# Recognition of a helix-turn-helix regulator by a nanobody

The target was a helix-turn-helix transcriptional regulator from Salinigranum.

Target sequence: MSTLDEYLRLLANVQRRRILQALADGGSVTVHDDDPTRHARLYHVHLPKLAAADLVDWDPVGGVAVPGPAFDDIVPLLDAIDQLSDES

Starting nanobody, numbered sequentially along the chain: DVQLVESGGGLVQAGGSLRLSCAASGFTFSDAYMYWGRQAPGKGREWVSGIYPGSDSTAYASSVKGRFTISRDNAKNTLYLQMNNLKPEDTALYYCVKAVRSIGGIIVIGSPSDYWGQGTQVTVSS

Predicted starting complex, target first:
């Protein structure tokens, strides 16, 4: 699987896109959802998937994510998706 | 209206301790992610420590981990920061901050929309 294909699969999920966009906007994020199932998915599924691709540095003990070493690689794709939303 | 009033700052010698308090009103305190920020002279604002609603799980900046302890008392609507083994580098104006929650459970730390108190000065002499 190519790196682009991997990034596109990661970006096919709205919560992962929101995490990445929030990092682009603010530089660090934490997560909290009042629904325990949605919270567990952010904490134990989405952030770990992004961390495995080096897109975020996720500290589950500290509960804070920052951009990972590969974050800059995904920024053009995020910008392209954002431009499509702005032009609608 | 959201109000955050910090207290407990002061002058202390290196190695000393201080306990900061933040009296909060105007929102459901127990539902909020609360954090302490600080601003050293001539520097930007820095996130220091945060505490989650519900579970009261805590997070710390690496520069303060093991020395500072954040806590909250939901019955008193009060946020605390116990600061031990203080260093001159900890000298700053310390702010109590209420985070504004984002849609989808993602919270940007340091958002311009966050609510900041007036701050309490901590000065650590060598």
């Amino acid at each position: 699987m190519s790196t682009l294909d991997e990034y596109l699969r990661l970006l096919a999920n709205v919560q992962r896109r929101r995490i990445l966009q929030a990092l682009a906007d603010g530089g660090s994020v934490t997560v909290h959802d009042d629904d325990p199932t949605r919270h567990a998915r952010l904490y134990h599924v989405h952030l770990p998937k992004l961390a495995a691709a080096d897109l975020v540095d996720w500290d589950p003990v500290g509960g804070v994510a920052v951009p990972g070493p590969a974050f800059d690689d995904i920024v053009p794709l995020l910008d392209a998706i954002d431009q499509l939303s702005d032009e609608s | 209206d959201v109000q955050l009033v910090e207290s407990g700052g002061g002058l202390v010698q290196a190695g000393g301790s201080l306990r900061l308090s933040c009296a909060a009103s105007g929102f459901t305190f127990s539902d909020a992610y609360m954090y302490w920020g600080r601003q050293a002279p001539g520097k930007g604002r820095e996130w220091v420590s945060g505490i989650y609603p519900g579970s009261d799980s805590t997070a710390y900046a690496s520069s303060v981990k093991g020395r500072f302890t954040i806590s909250r008392d939901n019955a008193k609507n009060t946020l605390y920061l116990q600061m031990n083994n203080l260093k001159p580098e900890d000298t700053a104006l310390y702010y109590c901050v209420k985070a504004v929650r984002s849609i989808g459970g993602i919270i940007v730390i340091g958002s311009p929309s966050d609510y900041w108190g007036q701050g309490t000065q901590v000065t650590v002499s060598s």

All structures and binding outcomes described here came from computation, and none was measured.

1. Our model suggested that Y33R, Y52W, R101L and V108S together greatly hindered recognition of the target. In the starting nanobody, Y33 (CDR1) rested against target T30, Y52 (CDR2) met target T30 and H32, and V108 (CDR3) lay against helical A22. Binder R101 had no stable partner. The variant could not be placed reliably on the target, so no single edit could be blamed, and the starting design remained the template.

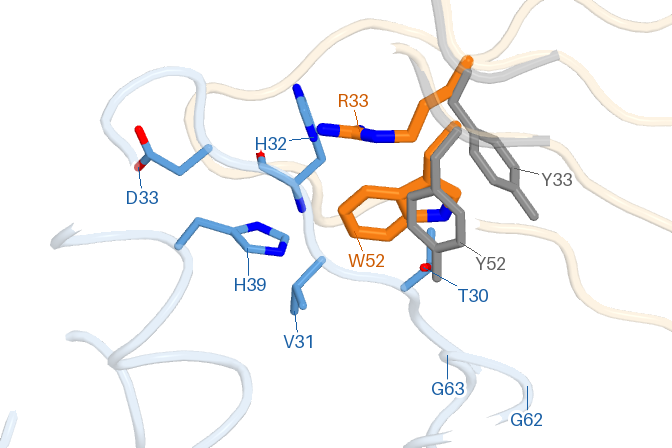
Y52W and Y33R overlaid on the earlier pose near target T30, V31 and H32, with old side chains gray, new ones orange and target residues blue. Only one of the repeated predictions is pictured each time, with dashes for its possible hydrogen bonds; the discussion ignores those that don't recur across predictions.

2. For the variant with Y33F, A59R and I107T, the predicted strength of binding grew. In CDR2, A59 had only grazed target G62, whereas the long arginine donated hydrogen bonds to target Y43 and the backbone of V31. Binder F33 and T107 (CDR3) still lay against target T30, and T107 kept the main-chain hydrogen bond to it. Binder Y52 also gained bonds to the target backbone at T30 and H32. The added polar contacts may have helped, and all three edits entered the template.

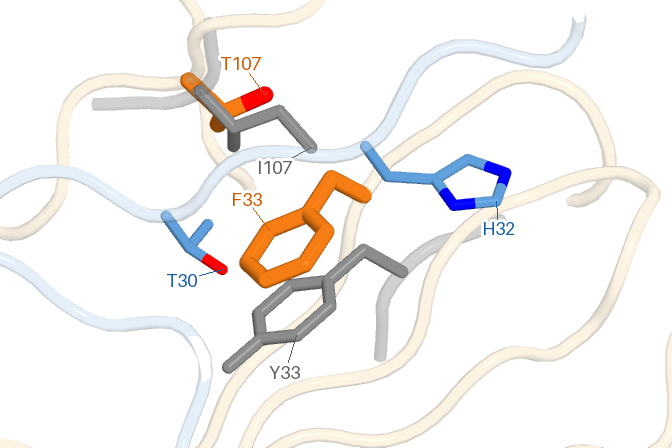
I107T and Y33F beside target T30 and H32.

3. Y52F was predicted to improve binding. The tyrosine had hydrogen-bonded to target T30 and to the backbone from T30 to H32. Phenylalanine gave up those bonds but fitted against T30, V31 and H32. The ring therefore seemed to matter more than the hydroxyl, whose bonds may only have repaid the cost of shedding water. The edit was carried forward.

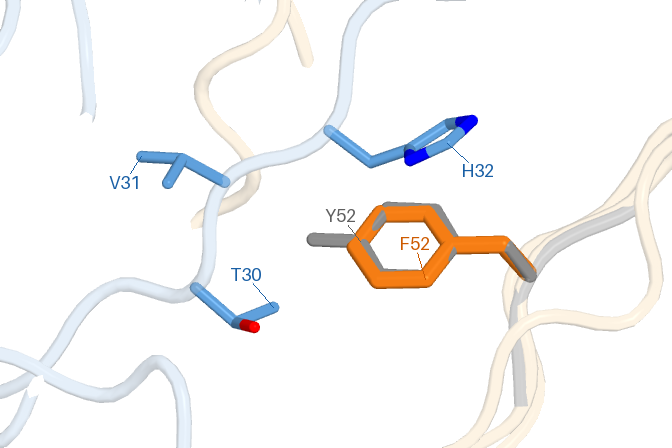
Y52F with target T30, V31 and H32.

4. The model indicated that S57V, R101K, I103D and G110L jointly enhanced recognition. In CDR2, valine made firm contact with target H32, which serine had merely brushed. In CDR3, D103 replaced a nonpolar contact with target R18 by a salt bridge, K101 preserved the salt bridge that R101 had by then formed with target D25, and position 110 stayed peripheral.

Binder I106 left target R18 and gained V31, I109 settled against target S28, and G104 lost a backbone bond to target Q15. Better charge pairing and nonpolar fit were plausible causes, although no edit was isolated. This variant became the template.

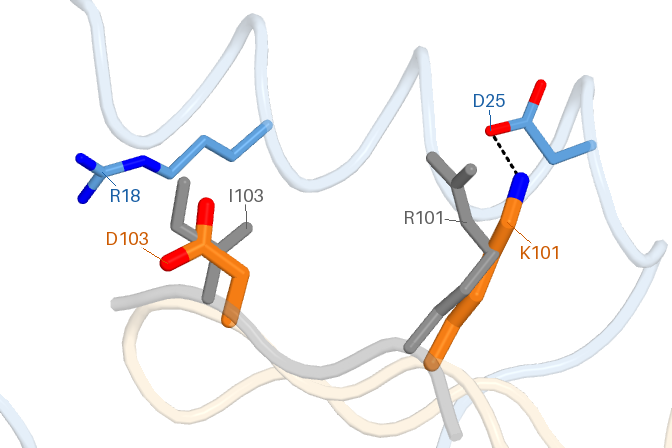
R101K and I103D with target D25 and R18.

5. With T107I, the computed strength of binding shrank. Both side chains touched target T30, and the main-chain hydrogen bond survived, but neighboring binder I106 exchanged target V31 for R18. The smaller, polar threonine apparently seated the loop better, which suggested that it had contributed in variant 2. The template kept T107.

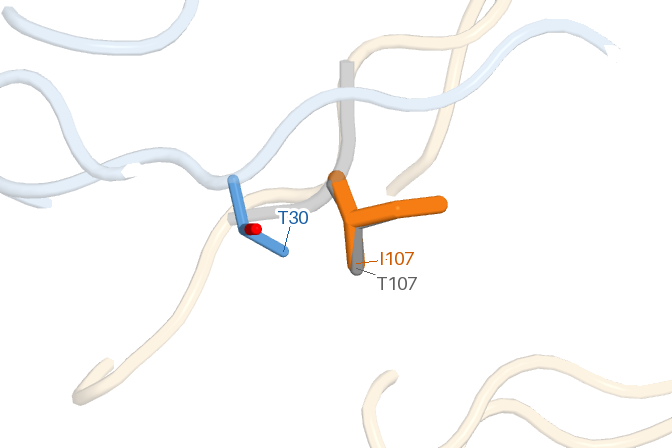
T107I next to target T30.

6. F33I had essentially no effect on predicted binding. Isoleucine lost the ring's contact with target T30, and binder R59 lost its hydrogen bond to the backbone of target V31. Neither interaction seemed indispensable in this setting. With no gain, the template retained F33.

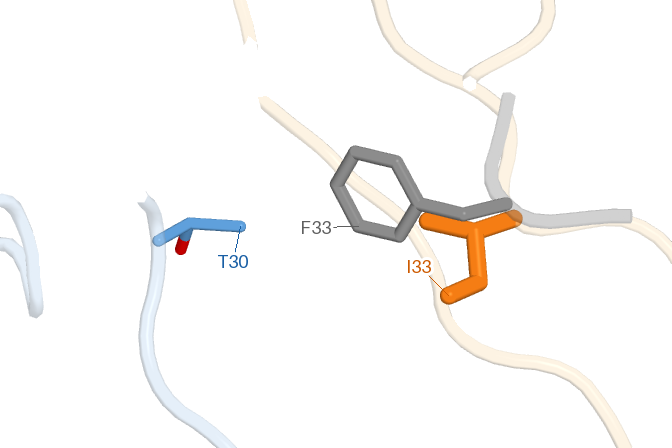
F33I near target T30.

7. Our model suggested that F52Y, R59A, K101R and T107I in combination strongly hindered recognition. Binder Y52 hydrogen-bonded to target T30 and V31, and R101 kept the salt bridge to target D25. Alanine at 59, however, could not reach the target backbone, and binder I106 again lost target V31. T107I had already been unfavorable alone, and removing the arginine may have added to the cost. The edits were discarded.

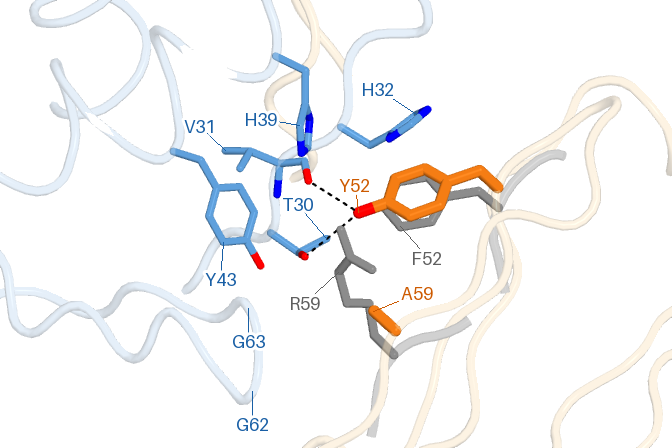
F52Y and R59A among target T30, V31, H32 and Y43.

8. For the K101R, G105Y and I106L variant, modelled binding strength fell sharply. The salt bridge to target D25 persisted, and Y105 kept the main-chain bond to target H32 while adding contacts with Q15, D33 and L42. Isoleucine at 106 had nestled among target I19, V29, V31 and L42, but leucine reached only R18 and I19. Binder D103 also lost its salt bridge to R18. The tyrosine's new contacts seemingly could not offset a poorer fit in this hydrophobic patch, and the template stood.

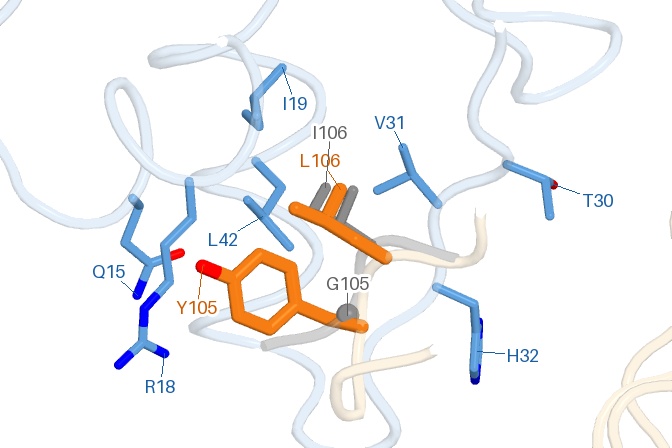
I106L and G105Y with target Q15, R18, I19, H32 and L42.

9. I106F was expected to weaken binding. The ring retained target I19, V29 and V31 and added R18 and A22, but it lost L42, and binder T107 no longer rested against target T30. The patch appeared to suit the branched shape of isoleucine better than a broad, flat ring, so I106 stayed.

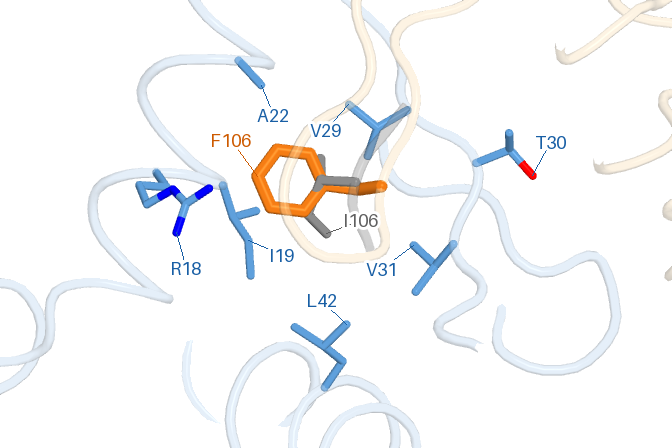
I106F among target R18, I19, A22, V29, V31 and L42.

10. According to the model, R59D hindered recognition. The short aspartate could not donate arginine's hydrogen bond to the backbone of target V31 and only skimmed T30, V31 and G62. A new bond from binder K65 to the backbone of target V61 did not compensate. Since variant 6 had lost the same arginine bond harmlessly, a negative charge near backbone carbonyls of an acidic target may have been the greater problem. R59 was kept.

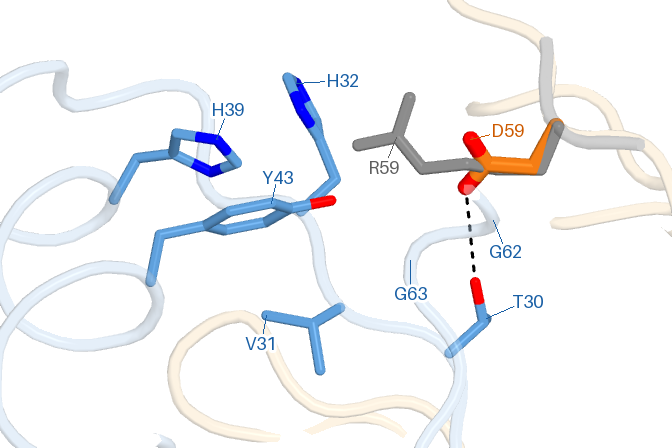
R59D near target T30, V31, Y43 and G62.

11. With F52N, R59T, G105M and I109R, the predicted strength of binding dropped steeply, and no dependable complex emerged. In the template, binder I109 shared a main-chain bond with target S28 and covered S28, V29, T30 and V64. A charge on that largely uncharged strand surface could have been costly, but so could losing the ring at 52, shortening 59 or enlarging 105. None of the edits was adopted.

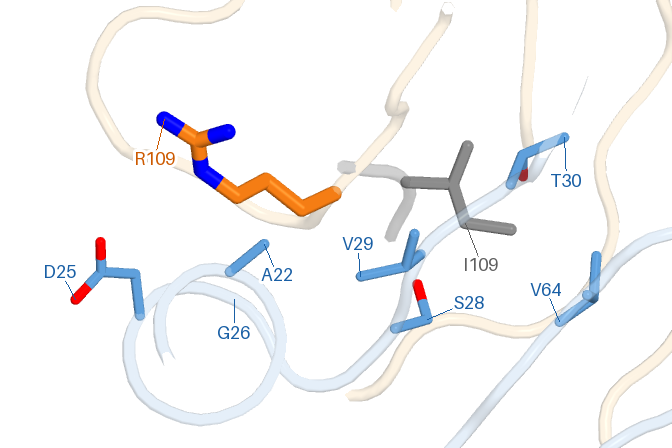
I109R with target S28, V29, T30 and V64.

12. F52H, V57I, D103L and L110K were together predicted to weaken binding severely. The edits altered both CDR2 side chains lying against target H32, removed the acidic partner of target R18 and put a charge near target S28. The variant's position was too uncertain to show which mattered, and the template was unchanged.

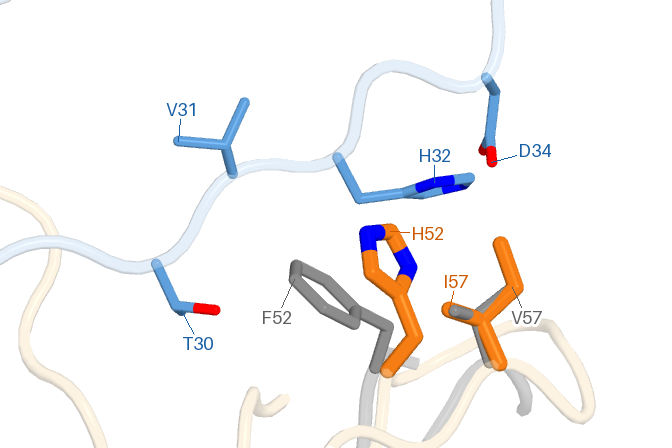
F52H and V57I superimposed on the earlier pose near target T30, V31, H32 and D34.

13. Our model suggested that S55E, K101T, T107L and I109H greatly impaired recognition, leaving no credible binding geometry. Binder S55 had been close to target D34, which might repel a glutamate, and threonine at 101 could not form a salt bridge with target D25. The other edits changed CDR3 residues paired with the target strand at S28 and T30. These explanations remained conjectural, and the variant was set aside.

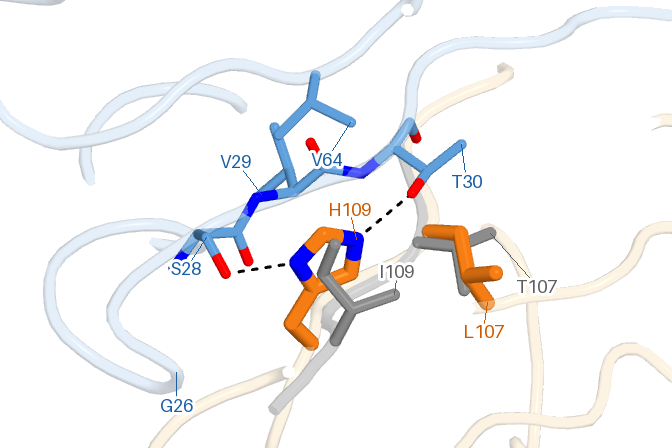
I109H and T107L along target S28, V29 and T30, near V64.

14. For the R59L, T107N and V108H variant, computed binding strength shrank greatly, and its placement was unresolved. Leucine lacked the donor groups of binder R59, while histidine was larger and more polar than the valine that had fitted against target A22 and G26. Asparagine at 107 also lacked the beta-branching that favors an extended backbone. Any of these might have contributed, and the template was retained.

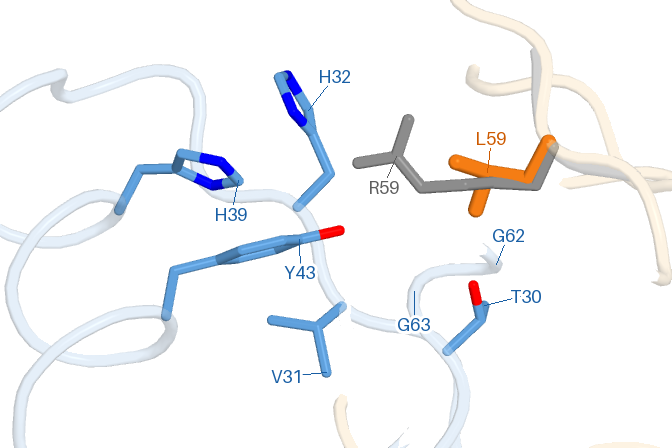
R59L laid over the earlier pose near target V31, Y43 and G62.

15. F33Y, V57R, K101R and I109F collectively weakened predicted binding by a wide margin, with no trustworthy arrangement on the target. Binder Y33 and R101 had both occurred in earlier, well-defined complexes. Suspicion therefore fell more on the arginine beside target H32 and the bulky ring over target V29 and V64, though neither was tested alone. The edits were dropped.

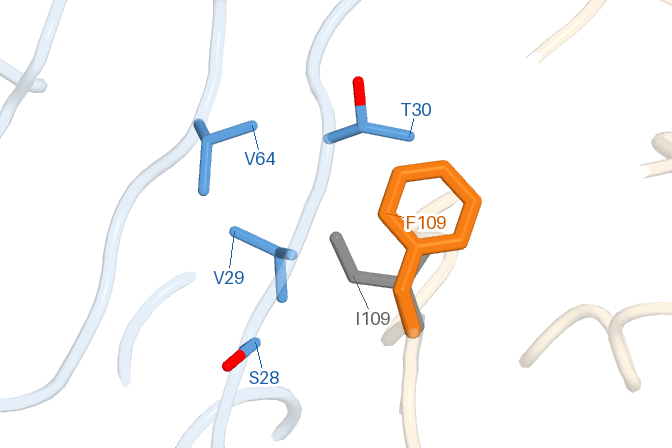
I109F overlaid on the earlier pose beside target S28, V29, T30 and V64.

16. The model indicated that G105N, L110F and S111D markedly hindered recognition. Binder N105 kept the main-chain bond to target H32 and added hydrogen bonds to H32 and D33, while F110 and D111 made only glancing contact near target G26. Binder K101 lost its salt bridge to target D25, perhaps because D111 brought a competing negative charge, and I106 traded target L42 for R18. As in variant 8, extra contacts at 105 accompanied losses elsewhere. The template did not change.

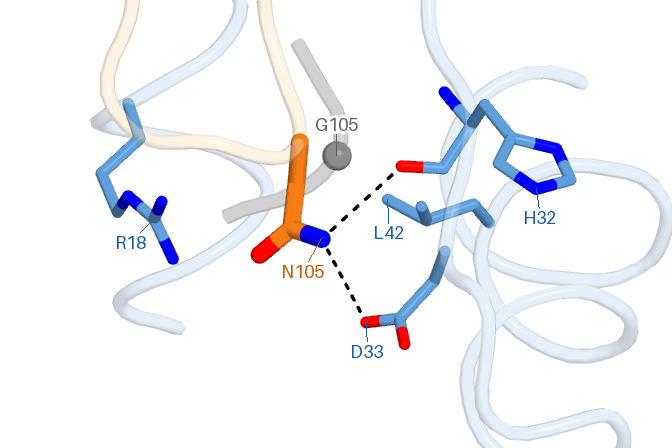
G105N near target R18, H32, D33 and L42.

17. With G104D, the expected strength of binding declined. Glycine had only loosely approached the target, whereas aspartate formed a salt bridge with target R18. However, binder D103 lost its own bridge to that arginine, and I106 again slipped from target V31 toward R18. The edit seemed to relocate a charge pair at the expense of the loop's fit, so G104 remained.

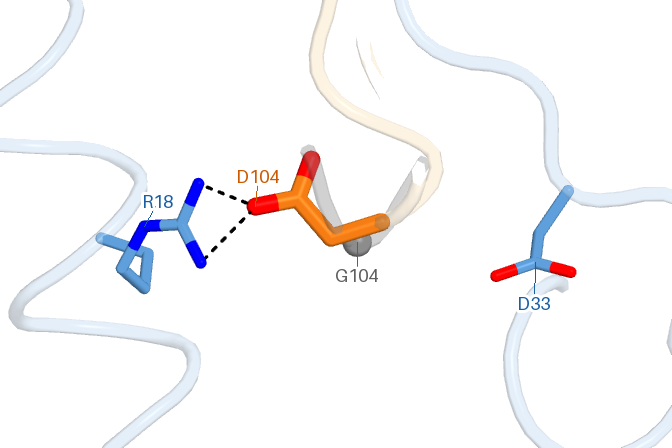
G104D with target R18 and D33.

18. F52Y left predicted binding about the same. The hydroxyl restored hydrogen bonds to target T30 and the backbone of V31 and H32, but close nonpolar contact narrowed to H32, and binder V108 lost target G26. The advantage of phenylalanine in variant 3 thus appeared to depend on the surrounding sequence. The template kept F52.

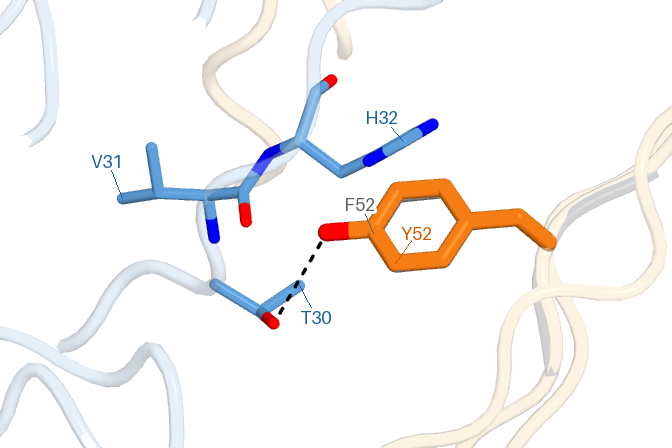
F52Y beside target T30, V31 and H32.

The best design overall was variant 4, which carried Y33F, Y52F, S57V, A59R, R101K, I103D, I107T and G110L. It was predicted to bind far better than the starting nanobody, with a confidently modelled interface.

Final sequence: DVQLVESGGGLVQAGGSLRLSCAASGFTFSDAFMYWGRQAPGKGREWVSGIFPGSDVTRYASSVKGRFTISRDNAKNTLYLQMNNLKPEDTALYYCVKAVKSDGGITVILSPSDYWGQGTQVTVSS

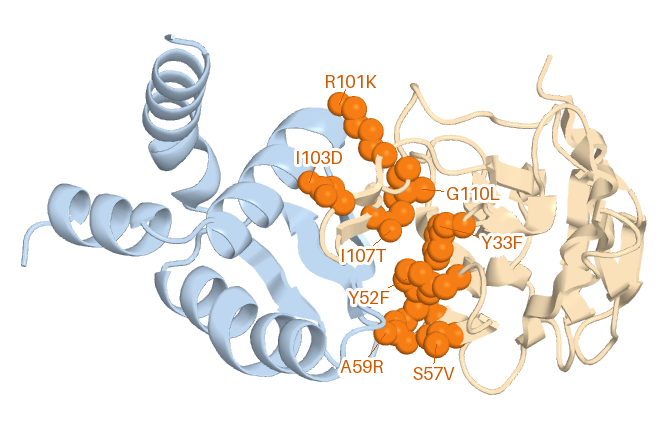
The final complex, with the target pale blue, the binder pale orange and side chains that differ from the start as orange spheres.

The predictions favored a CDR3 that ran along target residues S28 to H32, with main-chain hydrogen bonds from binder positions 109, 107 and 105. Isoleucine was preferred at 106, against target I19, V29, V31 and L42, and threonine at 107. The best design also kept compact hydrophobic residues at 108 and 109, and framework W47 against target V64. Around this core, it placed a base at 101 for target D25, an acid at 103 for target R18, a phenyl ring at 52 and valine at 57 against target H32, and arginine at 59 toward the backbone of V31. Tyrosine could serve at 52, and isoleucine at 33.

The predictions argued against a ring at 106, isoleucine at 107, and aspartate at 59 or 104. Replacements of G105, V108 and I109 also fared poorly, though only in combination with other edits. New hydrogen bonds or salt bridges brought no predicted benefit when they came with a poorer seating of I106.